# Sequence variants of a minibinder against deoxyribose-phosphate aldolase

The target was deoxyribose-phosphate aldolase from the TACK group.

Target sequence: MGLPGADIMKLVDHTILKPYSTKEDVRRVFQEAVSFGCYSICVNPVYVSFARSLVDDAGANLRVCSVIDFPFGAMDTESRVEAIARAAANGADEVDIVAPITLVKSGRWAEVTRDLSRVVRAAHGEGLVIKVIVEDAYTTRDEKLKLYEIVATSGADFIKTGTGFEDREYASSIGNRPGAQADNVRLMAEVANKYNPSLGIKAAGGIRTLRQVQELLEASGRPPDPSKFRIGTSAAASIWRDVSSGRA

Starting binder sequence: SSEEEADARQRRKLKEIFEFFLALFQKDGLDTEFLKQVYQNVASSPVVTDEAVKDAEENMLALFQFKKREQQ

A model of the two together, with the target as the first chain:
């Protein structure tokens, strides 16, 4: 049985993260998120308090999400922890943090484990949902397996595919494609199910059609439940048009 | 059938709610594009549930409050 369109859109974290975005872009994305029935609005850190005010003043049933150390994952652990506290203080409900990619590429797995444990603990201490971005485009299969296991055992609420801001030339140089890939989602679901079956999965990067959402949901093995599966996209309007025209 | 009757009842309720907000938006000169999208998102479903109608009403109210605040 096909899902009702409202059930698909409830999985969407509607996103505006381009560095040249403005308050007017945040207002537009807010209206879209409400009108399509999205789960959240995802904004740059400087706009968290503004997004919170939009939601509260309107009485909207919409979560506020932001990003930590995005898109590079290159800040030290103390700075990452502080940024989490600031997002919470400014009114975020959820944060998406980039894994420490340079430590991953260095094979410093104990340091990756320690960092992610600390940031997850910090987020949960603030009452936040935390999603760890593994940046699939930058890792080999062996690195993926290690990182997925570390995230699954970290206590994170979600594992998330990528930032959508990947260096395409680097990704290509190691045989990867940018954006959310069903094969990677399938692999992360396999690892998650072994170590932490309750771990949610979020796909992000290049998602603009209903068909892509359905493929990624299927690959995740997750139910269509926003506590277990999410889509991060700036193209929610495009997905909504597919849903509205496609009638299940 | 009982399911067809429930669906028809919810579609009528949704339409009444939408027309109420449409009149409010039009009276205040507010742009109705997003309001119509809330309605269309629910109305296009094969079955309209009570929960979906309640969610739509909340979203229409949120859009109204947002638009009114923009006028200030």
């Amino acid at each position: 049985m096909g899902l009702p369109g409202a059930d698909i859109m409830k999985l969407v974290d509607h996103t505006i993260l381009k560095p040249y975005s403005t308050k007017e872009d945040v207002r537009r994305v807010f209206q879209e998120a409400v009108s399509f029935g999205c789960y959240s609005i995802c904004v740059n850190p400087v706009y968290v308090s503004f997004a919170r005010s939009l939601v509260d003043d309107a009485g909207a049933n919409l979560r506020v999400c932001s990003v930590i150390d995005f898109p590079f994952g290159a800040m030290d652990t103390e700075s990452r922890v502080e940024a989490i506290a600031r997002a919470a203080a400014n009114g975020a409900d959820e944060v998406d943090i980039v894994a420490p990619i340079t430590l991953v590429k260095s094979g410093r797995w104990a340091e990756v484990t320690r960092d992610l444990s600390r940031v997850v603990r910090a987020a949960h201490g603030e009452g936040l949902v935390i999603k760890v971005i593994v940046e699939d485009a930058y890792t080999t299969r062996d690195e993926k397996l290690k990182l997925y296991e570390i995230v699954a055992t970290s206590g994170a609420d979600f594992i998330k595919t990528g930032t959508g801001f990947e260096d395409r030339e680097y990704a290509s140089s190691i045989g990867n494609r940018p954006g959310a890939q069903a094969d990677n989602v399938r692999l992360m679901a396999e690892v998650a199910n072994k170590y932490n079956p309750s771990l949610g999965i979020k796909a992000a990067g290049g998602i603009r059609t209903l068909r892509q959402v359905q493929e990624l949901l299927e690959a995740s093995g997750r139910p269509p439940d926003p506590s277990k599966f999410r889509i991060g996209t700036s193209a929610a309007a495009s997905i909504w048009r597919d849903v509205s025209s496609g009638r299940a | 059938s009982s399911e067809e009757e429930a669906d028809a009842r919810q579609r009528r309720k949704l339409k009444e709610i939408f027309e109420f907000f449409l009149a409010l938006f039009q009276k205040d000169g507010l742009d109705t594009e997003f309001l119509k999208q809330v309605y269309q998102n629910v109305a296009s479903s094969p079955v309209v549930t009570d929960e979906a109608v309640k969610d739509a009403e909340e979203n229409m109210l949120a859009l109204f409050q947002f638009k009114k605040r923009e006028q200030q």

All structures and binding effects described here are computed predictions, not experimental findings.

Mutant 1. With Arg69Glu in place, predicted binding was weaker than for the starting binder, which remained the baseline. Arg69, on binder helix 3, had formed a salt bridge with target Asp57 and a hydrogen bond to its backbone. The mutant could not be placed reliably on the target, possibly because glutamate set one negative charge against another.

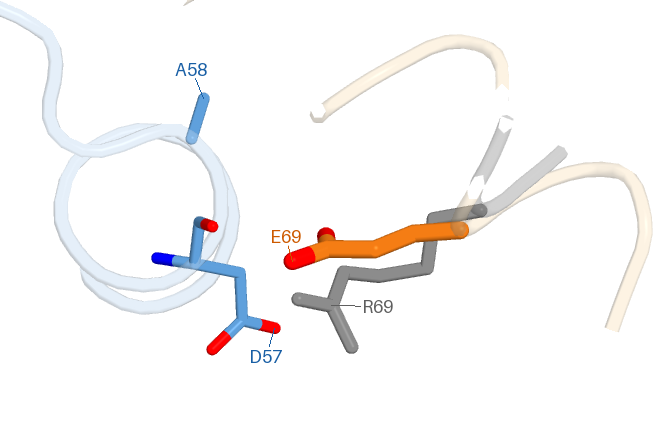
Arg69Glu overlaid on the baseline pose near target Asp57 and Ala58, with the old side chain gray, the new one orange and target residues blue. In every panel, a dashed line is a polar contact in that particular model; the discussion ignores those that don't recur across predictions.

Mutant 2. Ser44Asn rendered the binder neither more nor less potent in the predictions, and was not kept. Ser44, on helix 2, had only grazed target Ser244, and asparagine brushed both that residue and target Arg247. Exchanging small polar side chains at this marginal contact appeared to matter little.

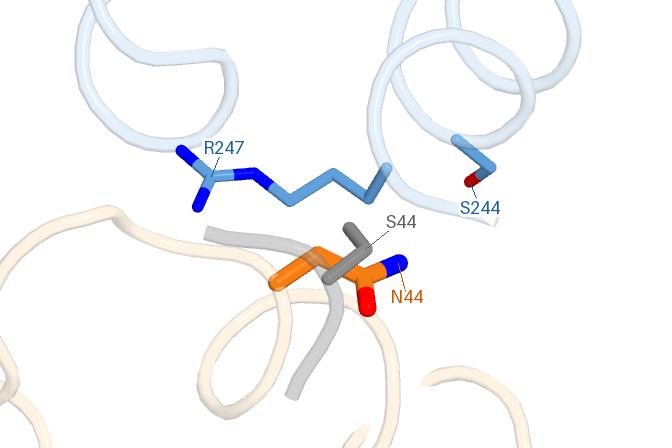
Ser44Asn beside target Ser244 and Arg247.

Mutant 3. Put simply, Gln37Thr with Gln65Tyr was predicted to make the binder stick less tightly, and the baseline stood. Gln37 on helix 2 had rested against target Trp240, and Gln65 on helix 3 against target Ala58. The shorter threonine may have lost reach, or tyrosine may have been too bulky, but no dependable complex emerged to distinguish these possibilities.

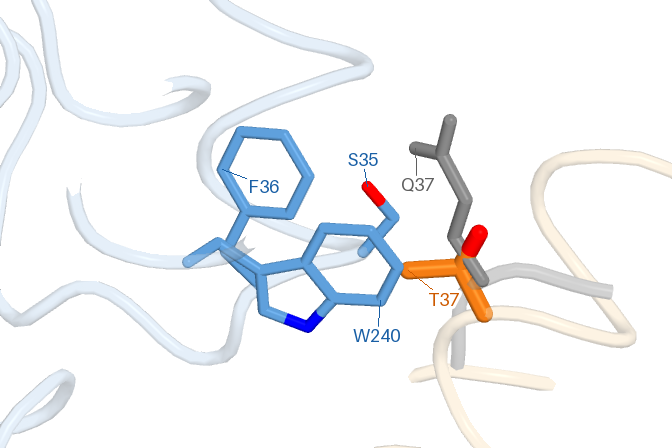
Gln37Thr with target Ser35, Phe36 and Trp240.

Mutant 4. For Ala62Leu with Glu70Gln, the prediction was, in short, far worse, and both helix 3 changes were dropped. Ala62 had sat against target Ala58 and Ala60, whereas Glu70 had scarcely reached target Arg27. The mutant's placement was uncertain. A poor fit of leucine in a space suited to a methyl group was plausible, although that change was not tested alone.

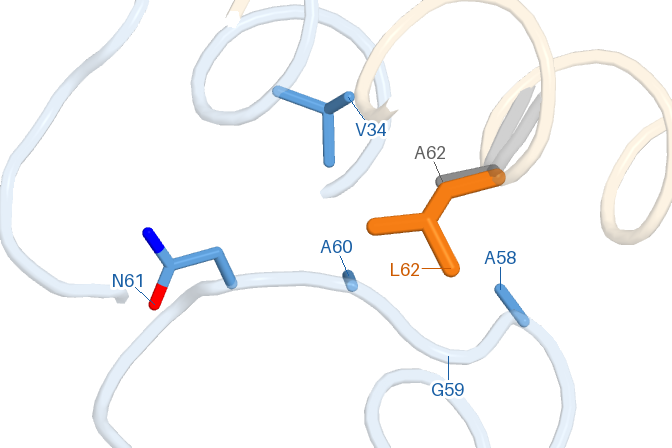
Ala62Leu overlaid on the baseline pose near target Val34, Ala58 and Ala60.

Mutant 5. Introduced into the binder, Asn59Val severely compromised predicted affinity and was rejected. Asn59 on helix 3 had contacted target Val34 and hydrogen-bonded to its backbone. The mutant had no well-defined binding mode. Valine is similar in size but branched and unable to form a side-chain hydrogen bond, which suggested that this polar contact helped to position the helix.

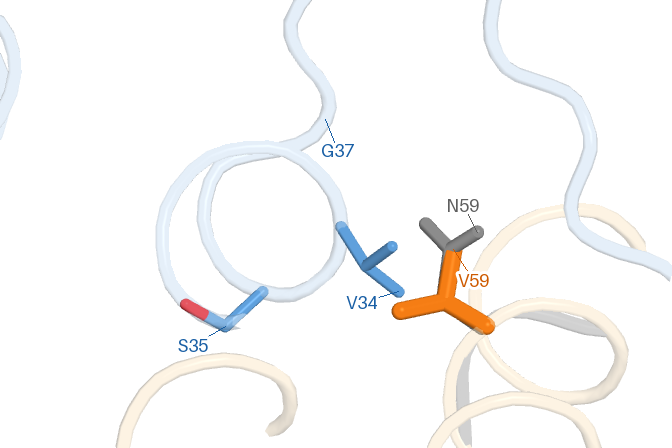
Asn59Val overlaid on the baseline pose near target Val34, Ser35 and Gly37.

Mutant 6. The modelled interface for Gln37Glu with Lys67Arg was worse than that of the baseline, which was retained. Gln37 had lain against target Trp240, and Lys67 on helix 3 had hydrogen-bonded to target Gln31. The new contacts could not be assigned reliably. Either a negative charge beside the tryptophan ring or the larger head group of arginine could have been responsible.

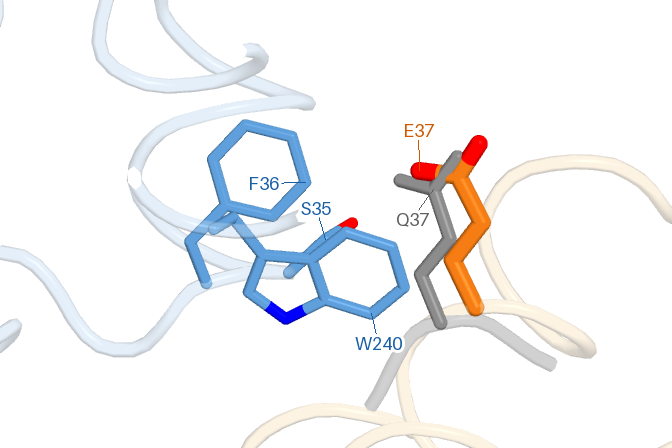
Gln37Glu with target Ser35, Phe36 and Trp240.

Mutant 7. With Phe34Ser and Gln65Asn in place, predicted binding was stronger, and this mutant became the baseline. Phe34 on helix 2 had covered target Gln31, Glu32 and Ser35, whereas serine touched only Gln31. Asn65 kept the contact with target Ala58 and added a hydrogen bond to its backbone, while binder Asn41 lost its hydrogen bond to target Trp240. Serine may have suited the polar patch better than an aromatic ring, but the two changes were not separated.

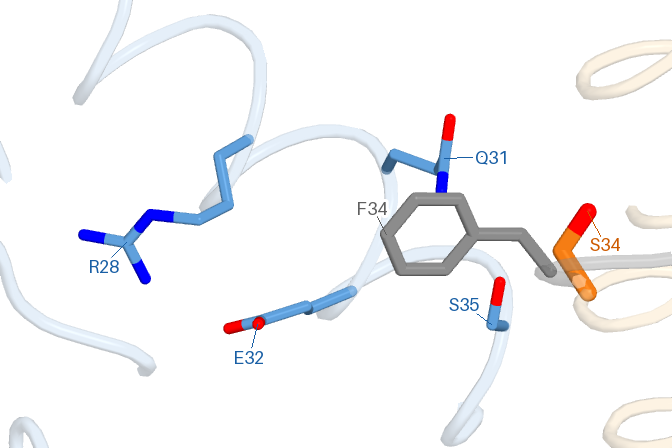
Phe34Ser with target Arg28, Gln31, Glu32 and Ser35.

Mutant 8. Asn65Met left the binder's predicted potency about the same, so Asn65 stayed. Methionine still lay against target Ala58 but lacked the hydrogen bond to its backbone. That bond was therefore probably dispensable, or its loss was offset by nonpolar contact.

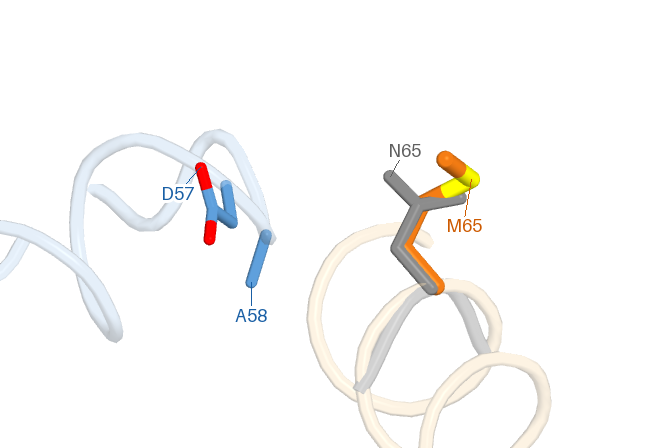
Asn65Met beside target Asp57 and Ala58.

Mutant 9. In plain terms, Asn41Leu with Arg69Lys was predicted to make the binder stick far more tightly, and both changes entered the baseline. Asn41 on helix 2 had contacted target Trp240 and made a backbone hydrogen bond to target Arg247. Leucine instead engaged a largely nonpolar target patch of Gly5, Ala6, Met9 and Trp240, while Lys69 preserved the salt bridge to target Asp57. Binder Gln40 and Ser44 also settled against target Ser244, and binder Glu51 gained a salt bridge with target Lys10. Burial of the leucine was a plausible contributor, although neither change was tested alone.

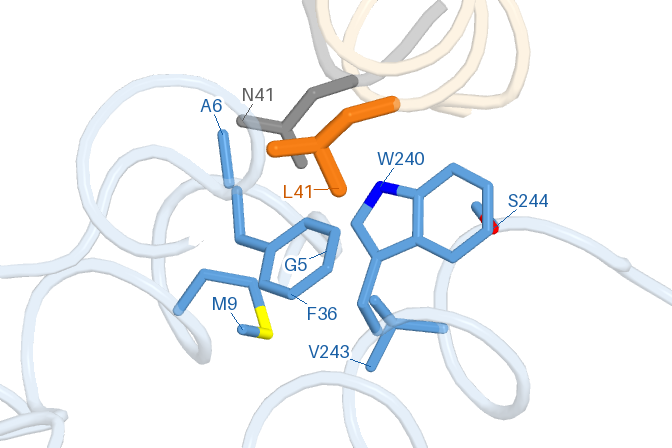
Asn41Leu among target residues including Gly5, Ala6, Met9 and Trp240.

Mutant 10. Summed up briefly, the prediction for Leu63Ser with Lys69Tyr was much worse, and neither change was kept. Leu63 on helix 3 had packed against target Val34 and Ser35, and Lys69 had paired with target Asp57. No trustworthy complex was obtained. Serine offers less nonpolar surface and tyrosine no positive charge, so both contacts may have suffered.

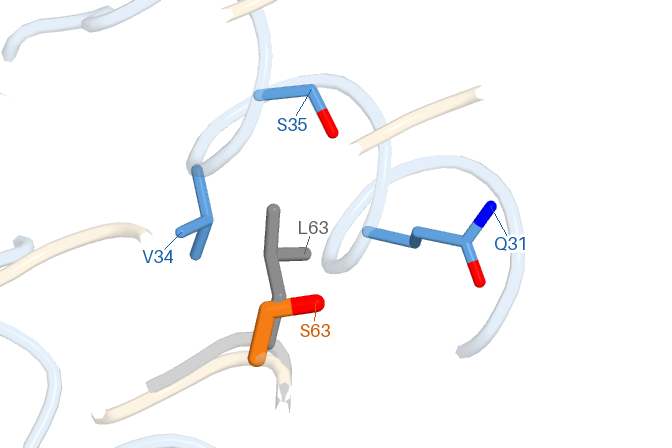
Leu63Ser overlaid on the baseline pose near target Gln31, Val34 and Ser35.

Mutant 11. Introduced together, Leu41Pro and Lys67Phe compromised computed affinity and were discarded. Proline retained only target Trp240 from the patch that leucine had covered, and Phe67 leaned on target Gln31 without the former hydrogen bond. Binder Gln40 and Ser44 lost contact with target Trp240 and Ser244, respectively. Gains elsewhere, including a salt bridge from binder Glu70 to target Arg27, apparently did not compensate. Proline may also have distorted helix 2.

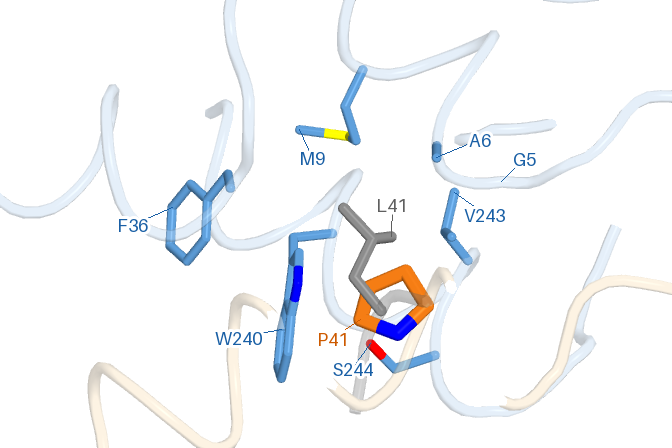
Leu41Pro among target residues including Gly5, Ala6, Met9 and Trp240.

Mutant 12. For Ser34Gln with Asn59Arg, the predicted interface was far poorer, and the baseline was unchanged. Gln34 kept the contact with target Gln31 and also engaged target Ser35. Arg59 touched target Val34 and Gly37, but hydrogen-bonded to the backbone of Ser35 in place of Val34. Binder Glu51 lost its salt bridge to target Lys10, and binder Ser44 its contact with target Ser244. The longer side chains may have shifted the binder, gaining local contacts at the expense of distant ones.

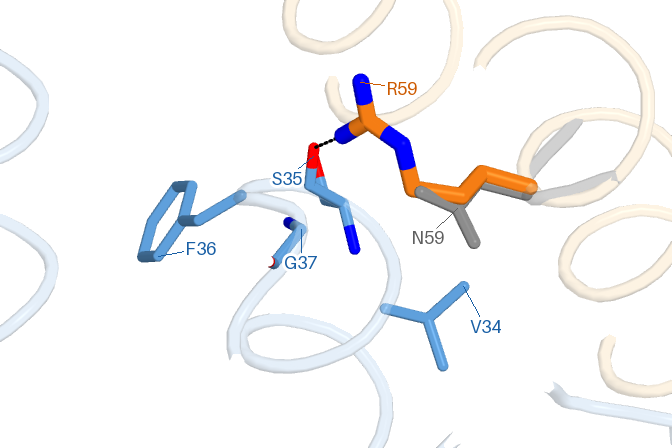
Asn59Arg with target Val34, Ser35, Phe36 and Gly37.

Mutant 13. With Leu41Phe and Lys67Leu in place, modelled binding was about the same as for the baseline, which was kept. Phe41 covered the same patch as leucine and extended to target Val243 and Arg247, while Leu67 lost the hydrogen bond to target Gln31 and hardly reached it. Binder Ser34 and Ser44 gained hydrogen bonds, but binder Gln40 came away from target Trp240 and Ser244. The nonpolar patch seemed to accept a ring, although opposing effects of the two changes may have cancelled.

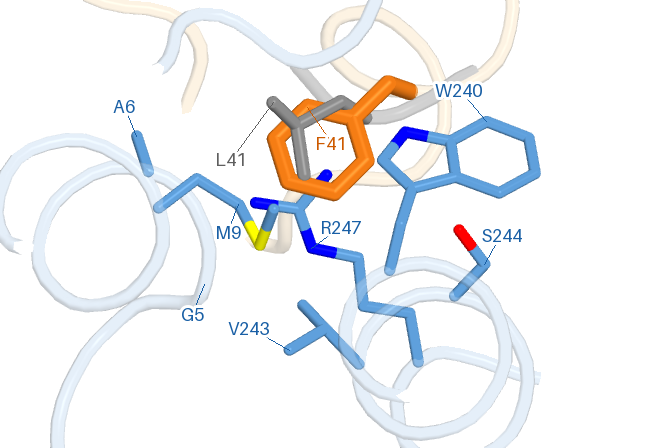
Leu41Phe among target residues including Met9, Trp240, Val243 and Arg247.

Mutant 14. Ala62Ile with Asn65Leu rendered the binder far less potent in the predictions, and the pair was dropped. Ala62 had fitted against target Ala58 and Ala60, and Asn65 had bonded to the Ala58 backbone. The mutant's position was unresolved. Because methionine had been tolerated at position 65, crowding by the branched Ile62 was the likelier explanation.

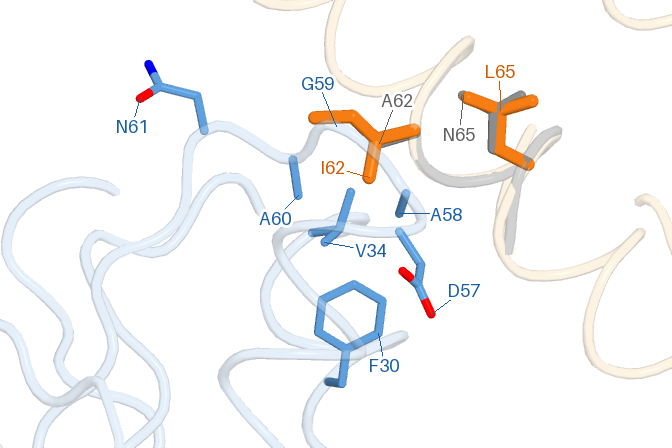
Ala62Ile and Asn65Leu overlaid on the baseline pose near target Val34, Ala58 and Ala60.

Mutant 15. Simply stated, Glu58Asn was predicted to make the binder stick more tightly, and it joined the baseline. At this helix 3 position, both glutamate and asparagine made only glancing contact with target Asn61. Removing a negative charge may have helped, but the contacts did not explain the gain.

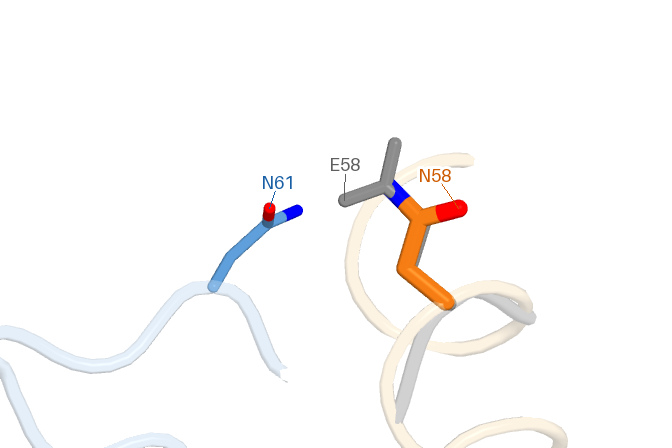
Glu58Asn beside target Asn61.

Mutant 16. In a word, the predicted effect of Tyr39Phe was neutral, and tyrosine was retained. Neither ring at this helix 2 position made a persistent contact with the target, so the hydroxyl group probably contributed little to the interface.

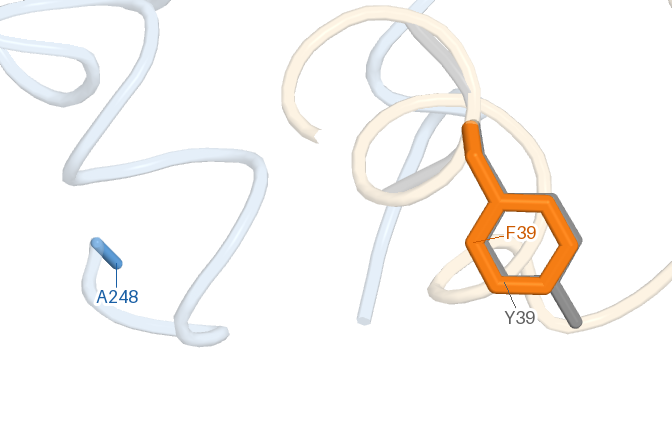
Tyr39Phe shown with target Ala248.

Mutant 17. Introduced into helix 3, Leu61Phe and Ala62Gly greatly reduced expected affinity and were not adopted. Leu61 had only skimmed target Ala58, while Ala62 had nestled against target Ala58 and Ala60. The mutant had no reliable bound arrangement. Glycine removes the contacting methyl group and tends to destabilize helices, though the added ring at position 61 could also have contributed.

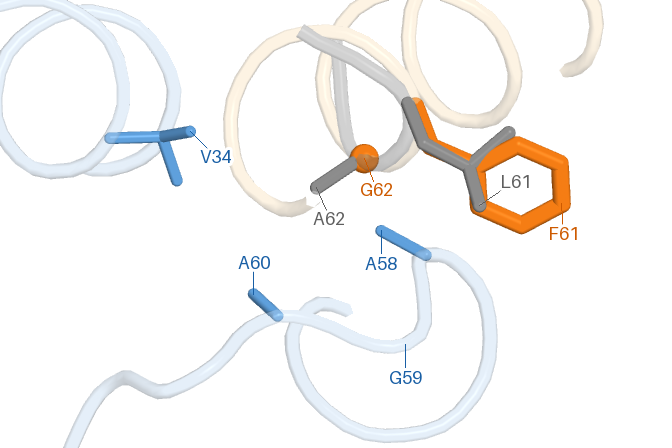
Ala62Gly and Leu61Phe overlaid on the baseline pose near target Val34, Ala58, Gly59 and Ala60.

Mutant 18. The computed interface for Ala62Trp with Asn65Tyr was far worse than that of the baseline, which stood. The compact Ala62 and Asn65 had both lain against target Ala58, where a target helix gives way to a loop. The mutant could not be positioned with confidence, perhaps because two aromatic side chains prevented so close an approach.

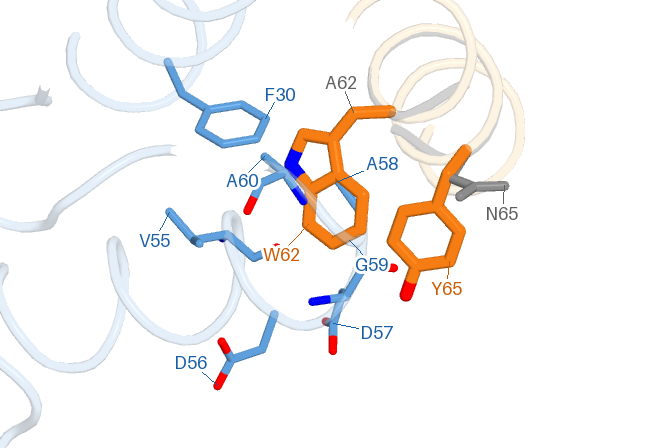
Ala62Trp and Asn65Tyr overlaid on the baseline pose near target Phe30 and Val55 through Ala60.

The best design overall was mutant 15, which carried Phe34Ser, Asn41Leu, Glu58Asn, Gln65Asn and Arg69Lys. It was predicted to bind far better than the starting binder, and its interface was modelled with confidence.

Final binder sequence: SSEEEADARQRRKLKEIFEFFLALFQKDGLDTESLKQVYQLVASSPVVTDEAVKDAENNMLALFNFKKKEQQ

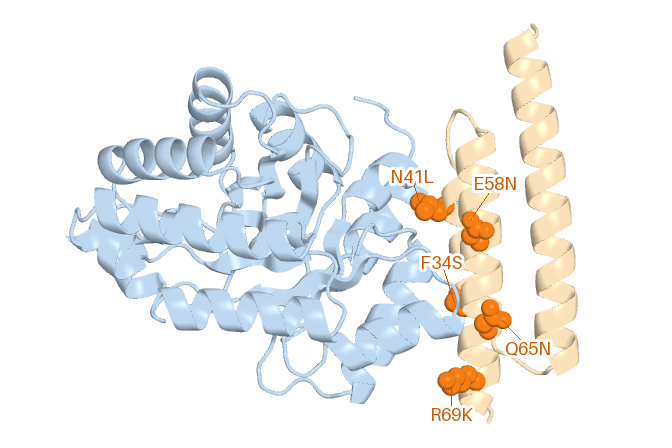
The final complex, with the target pale blue, the binder pale orange and side chains that differ from the start as orange spheres.

On binder helix 2, the predictions favored a sizeable hydrophobic residue at position 41, leucine or possibly phenylalanine, against target Gly5, Ala6, Met9 and Trp240. Around it, binder Gln37, Gln40 and Ser44 lined target Trp240 and Ser244, and binder Val38 met target Ser35. The favored designs had a small polar serine at position 34, facing target Gln31.

On helix 3, the predictions favored asparagine at 59 to bond to the target Val34 backbone, alanine at 62 against target Ala58 and Ala60, leucine at 63 against target Val34 and Ser35, and a positive charge at 69 opposite target Asp57. Asparagine was preferred to glutamate at binder position 58, and position 65 accepted asparagine or methionine. Binder Lys67 bonded to target Gln31 but was replaceable in one combination. Binder Phe66 rested on target Phe30 and Gln31, and binder Glu51 paired with target Lys10, though neither was varied.

The predictions disfavored glutamate at binder position 69 and valine at 59. Less certainly, because the evidence came from paired changes, they also argued against glycine or bulky residues at 62, proline at 41, arginine at 59, serine at 63, tyrosine at 65 or 69, and threonine or glutamate at 37.